A binder for this site on the plasmid stabilization protein from Flavobacteriaceae had to cover a helical surface where oily side chains lay beside polar and charged ones, burying the first kind without stranding the others away from water. All structures and binding outcomes here were predictions from modelled interfaces, not measurements.

The target sequence was: MVREIIWTNNAEADLNFCFSEFLEHCESLDVTKRIFIEIYNSVSILATNAEIYKLDLLKKNNKGNIRFFEKHSYRISYLIDTKFVYILRIRPSRKEPLEF

The starting minibinder was: ETYKVRVKLFDKDGNEVEVSEDALNQVNKFSVLQKLVGEPDGEVITSIEAEVEKDGKTYRVTMQVLDSDGNVVEISKSLFYLLILLLEIALNQ

Predicted starting complex, target first:
């Protein structure tokens, strides 16, 4: 089964924020573009292989349909639906896990 | 309000190269474009020049954002850079 990848509004805003923050520190558009092209393209495998990554155990009532992976030290979370994969959030992986 | 990008690509010789309607549509579909153009943050400019790669070749790009009446709008430099990223992705799809 092949699912369609849907970027949510929050994921698009996260992409913008993370890109802008990285660019401000890196000061190279070329380097930043390379990294974020790879991040953006990393979701394409989820269309055919959505269940290969870890469950996001920090989400309430996760019934195995919210998962995440990491690319270039960013955590990308997504929701598996019948015909779709929704890209939910993108955040730096170094955010604190202490909310437990 | 609906916003669209206006894009021109030039090869190394300065010749304008056509941008596919599909690539423009992919860039225009990002909801961030509609939200961030309406709420500019920081420095604003009317156009940007940058370089993009397409099929391993480097092109010079100029980009503007237009409102629904076709007027050029001011947007942040940071949003332009994001739109350049999205354009490059679309050009290589």
């Amino acid at each position: 089964m092949v699912r369609e990848i849907i970027w949510t509004n929050n994921a698009e805003a996260d992409l913008n924020f993370c890109f802008s923050e990285f660019l401000e520190h890196c000061e190279s558009l070329d380097v930043t573009k390379r990294i974020f092209i790879e991040i953006y393209n990393s979701v394409s495998i989820l269309a055919t292989n959505a269940e290969i990554y870890k469950l996001d155990l920090l989400k309430k009532n996760n019934k195995g349909n919210i998962r995440f992976f990491e690319k270039h030290s960013y955590r990308i979370s997504y929701l598996i639906d019948t015909k779709f994969v929704y890209i939910l959030r993108i955040r730096p992986s170094r955010k604190e896990p202490l909310e437990f | 309000e609906t916003y669209k990008v206006r894009v021109k690509l030039f090869d190394k010789d300065g010749n304008e190269v056509e941008v596919s309607e599909d690539a423009l549509n992919q860039v225009n579909k990002f909801s961030v474009l509609q939200k961030l153009v309406g709420e500019p943050d920081g420095e604003v400019i009317t156009s940007i020049e940058a370089e993009v790669e397409k099929d391993g070749k480097t092109y010079r790009v100029t980009m503007q954002v237009l409102d629904s009446d076709g007027n050029v709008v001011e947007i942040s430099k940071s949003l332009f850079y994001l739109l350049i990223l999205l354009l490059e992705i679309a050009l290589n799809q």

The binder's third helix laid Y81, L82, L85 and I89 across a target patch that included F19, L23, F36, I37 and Y40. Binder E88 and E51 engaged target K33, while binder S31 hydrogen-bonded to target N9 and E12. Each round altered the best design so far, called the baseline.

Round 1 made V52N in the binder's second strand, where valine had only grazed target K33. One would expect this variant to bind far more weakly than the baseline, and it was dropped. Asparagine grazed K33 too, binder E53 reached target R34, and binder L82 lost target F19. Valine suits strands, so a disturbed binder fold may have been responsible.

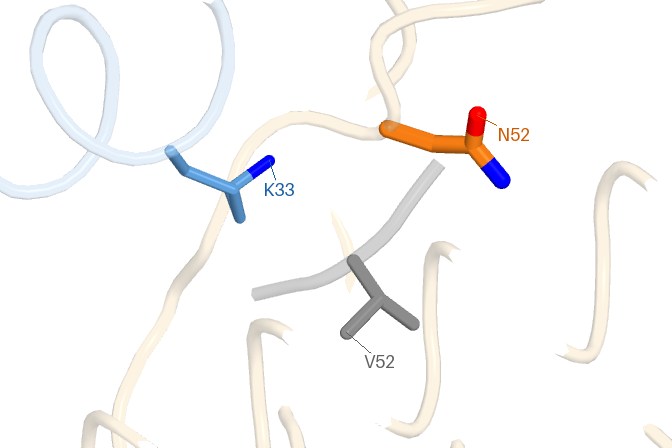
V52N beside target K33, with the old side chain gray, the new one orange and target residues blue. Throughout, dashed lines are the polar contacts of just the one model drawn; the text follows the consensus of the predictions, so the two can differ.

Round 2 combined S78M, L86Q and E88D in the third helix. S78 and L86 had brushed target S20 and L15, respectively, while E88 had formed a salt bridge with target K33 and rested against I37. Set against the baseline, the variant was predicted to bind more weakly. M78 covered target S20 and L23, Q86 skimmed N16, and D88 kept the bridge, but binder L85 lost target I37. The shorter acid or the missing leucine may have shifted the helix.

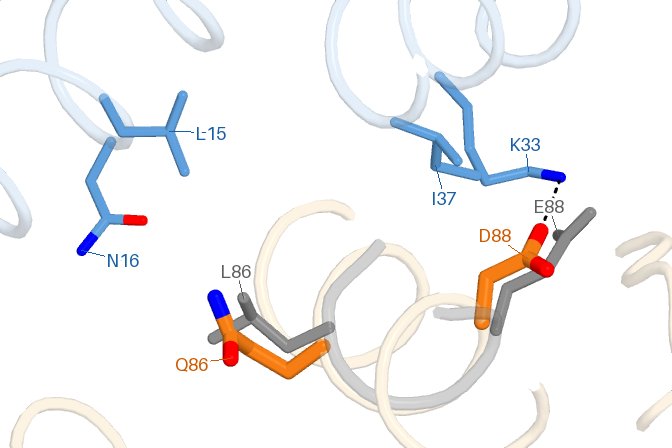
E88D and L86Q with target L15, N16, K33 and I37.

Round 3 tried V52D, again replacing the valine at the edge of target K33. After this substitution, the modelled hold was far looser than the baseline's, and the binder could not be placed reliably. Aspartate and asparagine are both polar and poor strand formers, which suggested a structural role for valine.

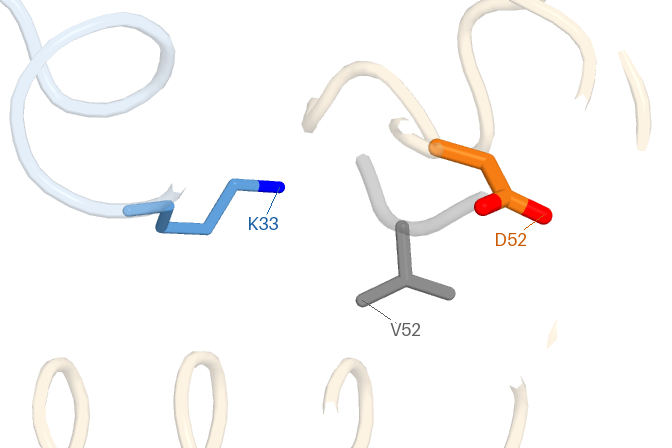
V52D beside target K33.

Round 4 made L85F in the third helix, where leucine had touched target F19, K33, F36 and I37. The predicted binding call was a gain, and the variant became the baseline. Phenylalanine kept F19, F36 and I37 and exchanged K33 for L15. Binder Q93 gained a hydrogen bond to target Y40, while binder S31 lost its bonds to target E12. The larger ring probably filled this hydrophobic, partly aromatic patch more fully.

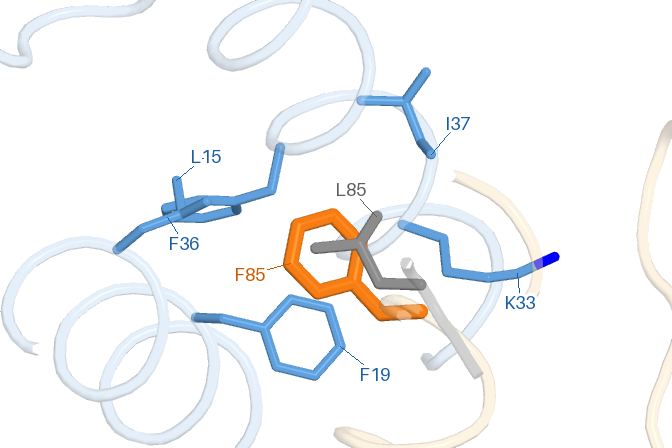
L85F among target L15, F19, K33, F36 and I37.

Round 5 brought together E51V, E88L and I89V. E51 had made a backbone hydrogen bond with target K33, E88 had paired with that lysine's charge, and I89 had leaned on target Y40. The computed verdict was much worse binding. No trustworthy arrangement emerged. Leucine cannot form a salt bridge, a plausible cost that could not be separated from the other changes.

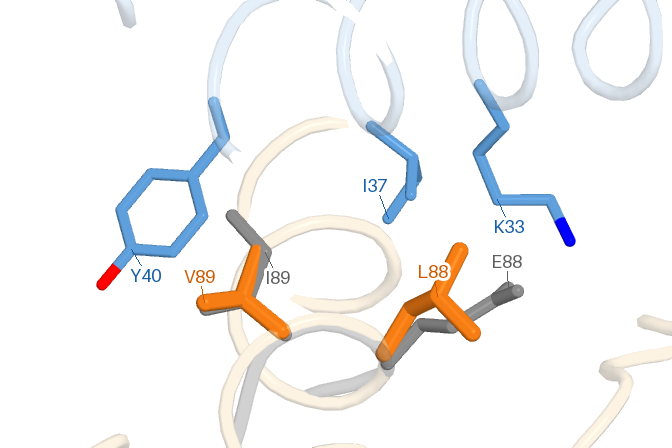
E88L and I89V laid onto the earlier design's pose, with target K33, I37 and Y40.

Round 6 introduced V32L, F85A and E88K. V32, in the second helix, had skimmed target N16, F85 had occupied the hydrophobic patch, and E88 had bridged to target K33. Predicted affinity went sharply down, and the complex was too uncertain to read. Alanine presumably left a hollow, while the new lysine may have repelled K33.

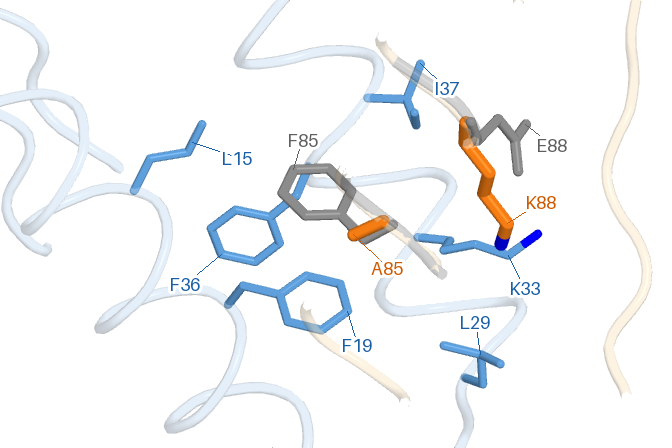
F85A and E88K on the earlier design's pose, with target L15, F19, L29, K33, F36 and I37.

Round 7 made Y81W at a third-helix tyrosine that had lain against target L23 and L29. The variant would be expected to bind far less tightly than the baseline. With no dependable placement, contacts offered no explanation, though tryptophan's fused rings may have been too bulky.

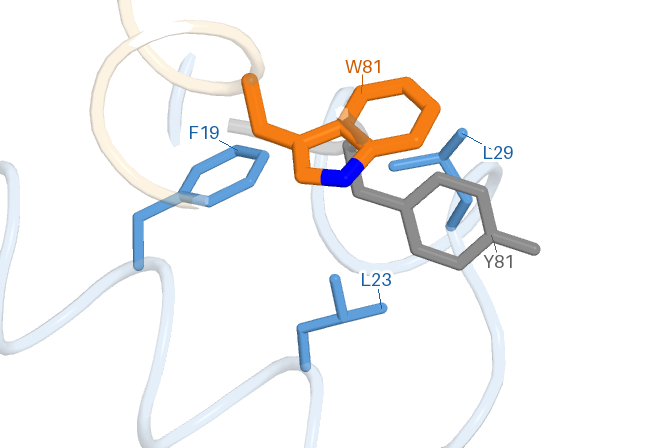
Y81W with target F19, L23 and L29.

Round 8 combined V37I, E51I and L82P. The binder's loop residue V37 had no consistent partner, E51 had its backbone bond with target K33, and L82 had covered target N16 and F19. Compared with the baseline, predicted binding was weaker. I37 of the binder still had no regular partner, and I51 and P82 kept their predecessors' contacts. Proline lacks the backbone hydrogen that a helix uses, so it may have strained the third helix.

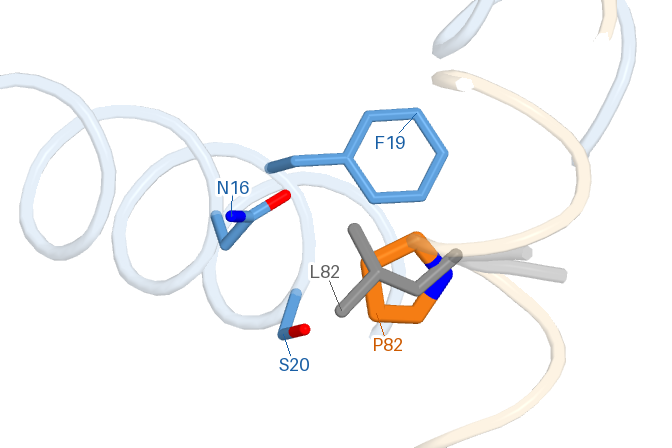
L82P with target N16, F19 and S20.

Round 9 tried A50M, L82N and I89W. A50, in the second strand, had just reached target L29, L82 had met N16 and F19, and I89 had met Y40. Afterwards, the predicted grip was looser than the baseline's. Yet M50 settled against target L29, N82 added a hydrogen bond to target S20, and W89 added target I37 and a hydrogen bond to N41. These extra contacts did not explain the result, though removing water from asparagine may have been costly.

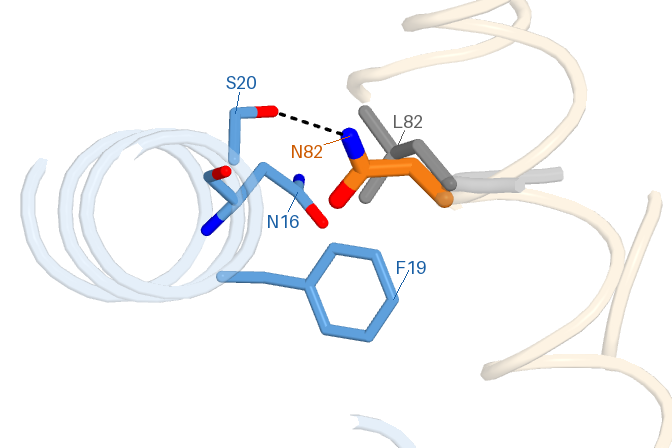
L82N with target N16, F19 and S20.

Round 10 made I89F alone, at the isoleucine resting on target Y40. The computed call was a large loss. Phenylalanine touched target Y40 and N41, but binder F85 lost target L15 and binder Q93 lost its bond to Y40. The ring's shape may have nudged the helix from its seat.

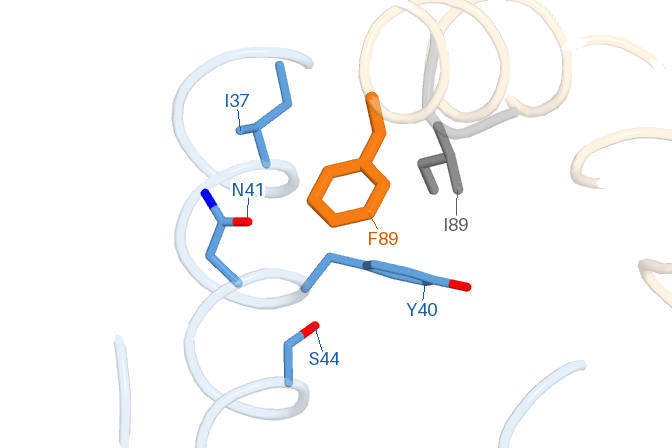
I89F with target I37, Y40, N41 and S44.

Round 11 tried I89V at the same contact with target Y40. The verdict was that predicted binding worsened. Valine still reached Y40, although binder Q93 again lost its bond there. Since both smaller and larger replacements had fallen short, isoleucine's particular shape seemed to matter.

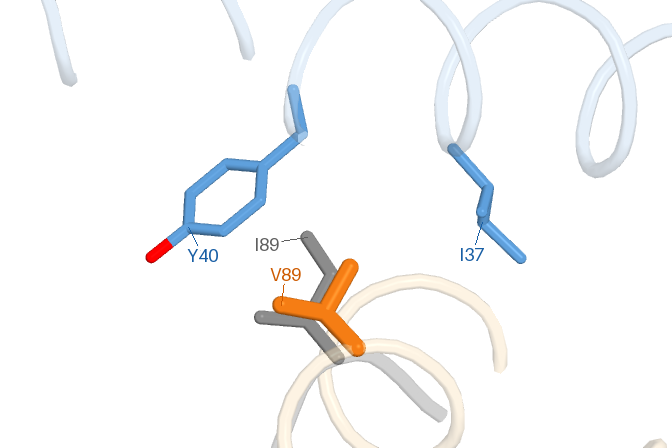
I89V with target I37 and Y40.

Round 12 combined L82A, I89K and Q93M. L82 had covered target N16 and F19, while I89 and the terminal Q93 had both engaged target Y40. Computed affinity fell steeply, and no credible bound structure resulted. Trimming one hydrophobic contact and putting a charge at another probably weakened the helix's binding face.

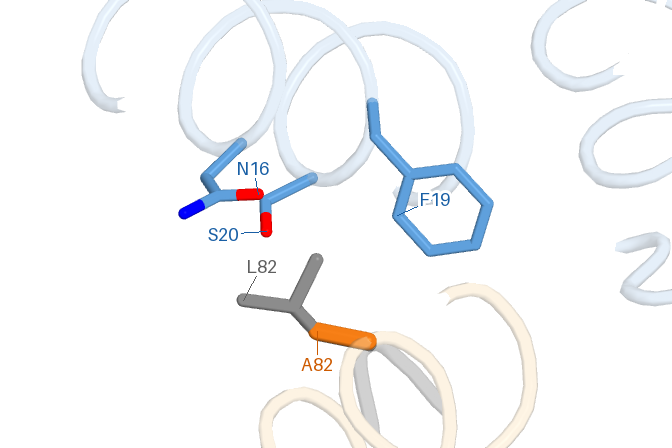
L82A on the earlier design's pose, with target N16, F19 and S20.

Round 13 made Y81H at the tyrosine beside target L23 and L29. One would expect this variant to bind about as tightly as the baseline, which stayed in place. Histidine kept both contacts, and binder E51 lay near the like-charged target D30. Taken with Y81W, this suggested that a single ring was sufficient and easier to accommodate.

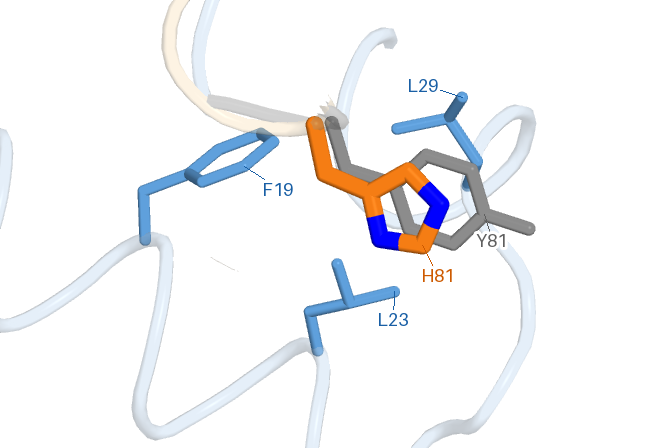
Y81H with target F19, L23 and L29.

Round 14 introduced A50L, L82I and F85H. A50 had brushed target L29, L82 had touched N16 and F19, and F85 had sat among L15, F19, F36 and I37. Next to the baseline, the variant was a far weaker binder in prediction, and its position was unresolved. A polar ring likely suited the oily patch poorly, though either accompanying substitution could have contributed.

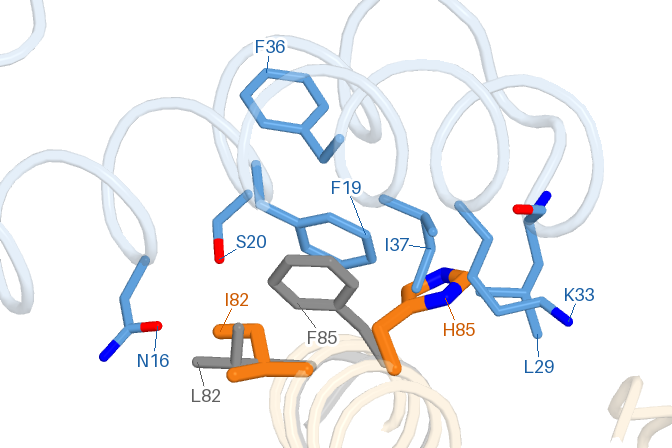
F85H and L82I on the earlier design's pose, with target residues including N16, F19, F36 and I37.

Round 15 combined L82W, E88V and Q93M, changing the residue over target N16 and F19, the salt-bridge partner of K33 and the hydrogen-bond partner of Y40. With these substitutions, the modelled hold was much looser than the baseline's. W82 added target L15, but V88 kept only target I37 and M93 made no lasting contact. The lost polar interactions may have outweighed the added packing.

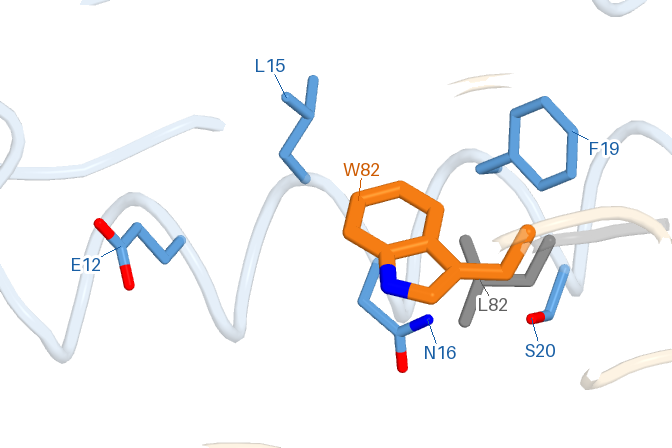
L82W with target E12, L15, N16, F19 and S20.

Round 16 tried E51D, F85N and I89E, at residues that had engaged target K33, the patch around F36, and Y40, respectively. The predicted call was a heavy loss, with no convincing placement of the binder. Polar side chains at positions 85 and 89 probably gave up much of the hydrophobic burial.

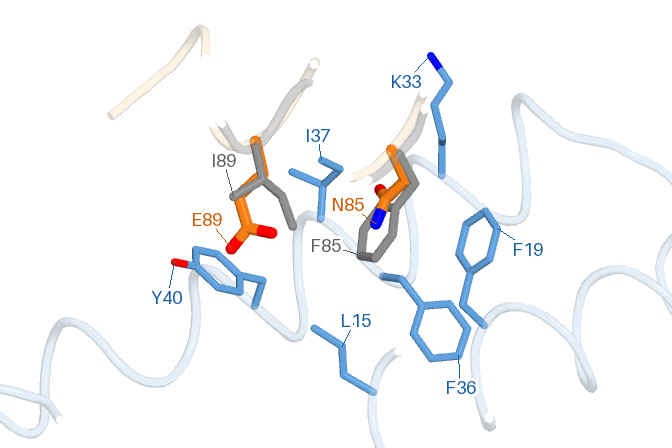
F85N and I89E on the earlier design's pose, with target L15, F19, K33, F36, I37 and Y40.

Round 17 brought F30S, S78K and L82Y. Neither the loop residue F30 nor S78 had a persistent contact in the baseline, while L82 had covered target N16 and F19. The computed verdict was improved binding, and all three substitutions were kept. S30 grazed target E12, K78 rested on target S20, and Y82 spanned target L15, N16 and F19. Binder S31 gained hydrogen bonds to target N9 and E12, while Q93 lost its bond to target Y40. Broader coverage may have helped, but no substitution could be credited alone.

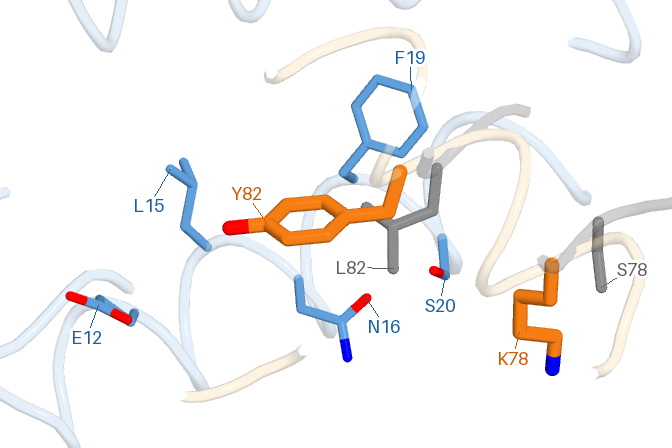
L82Y and S78K with target E12, L15, N16, F19 and S20.

The best design overall carried F30S, S78K, L82Y and L85F, and was predicted to bind far better than the start. Its sequence was: ETYKVRVKLFDKDGNEVEVSEDALNQVNKSSVLQKLVGEPDGEVITSIEAEVEKDGKTYRVTMQVLDSDGNVVEISKKLFYYLIFLLEIALNQ

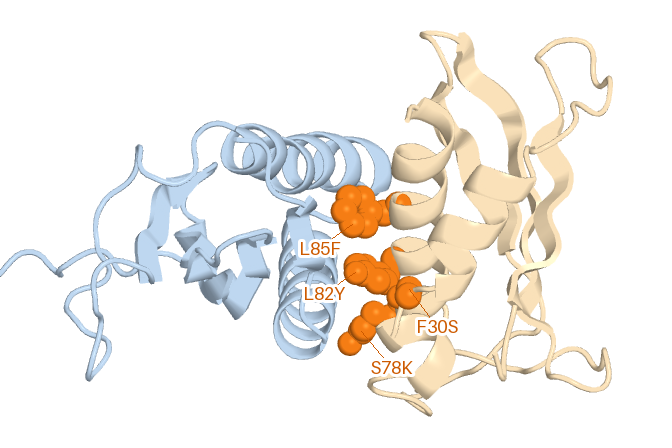
The whole final complex, with the target pale blue, the binder pale orange and side chains that differ from the start as orange spheres.

For this target, the predictions favored a closely fitted hydrophobic helix face with polar anchors beside it. The clearest preferences were phenylalanine at binder position 85, against target L15, F19, F36 and I37; isoleucine at 89, against target Y40; and tyrosine or histidine at 81, against target L23 and L29. Support for tyrosine at 82, lysine at 78 and serine at 30 came only as a group. The best design also kept binder E88 paired with target K33, a backbone bond between binder E51 and that lysine, and binder S31 bonded to target N9 and E12.

The predictions disfavored tryptophan at 81, phenylalanine or valine at 89, and asparagine or aspartate at 52, even though that position hardly met the target. Less directly, the combined substitutions argued against small or polar residues at 85, charges at 89, proline within the third helix, and giving up the glutamate at 88.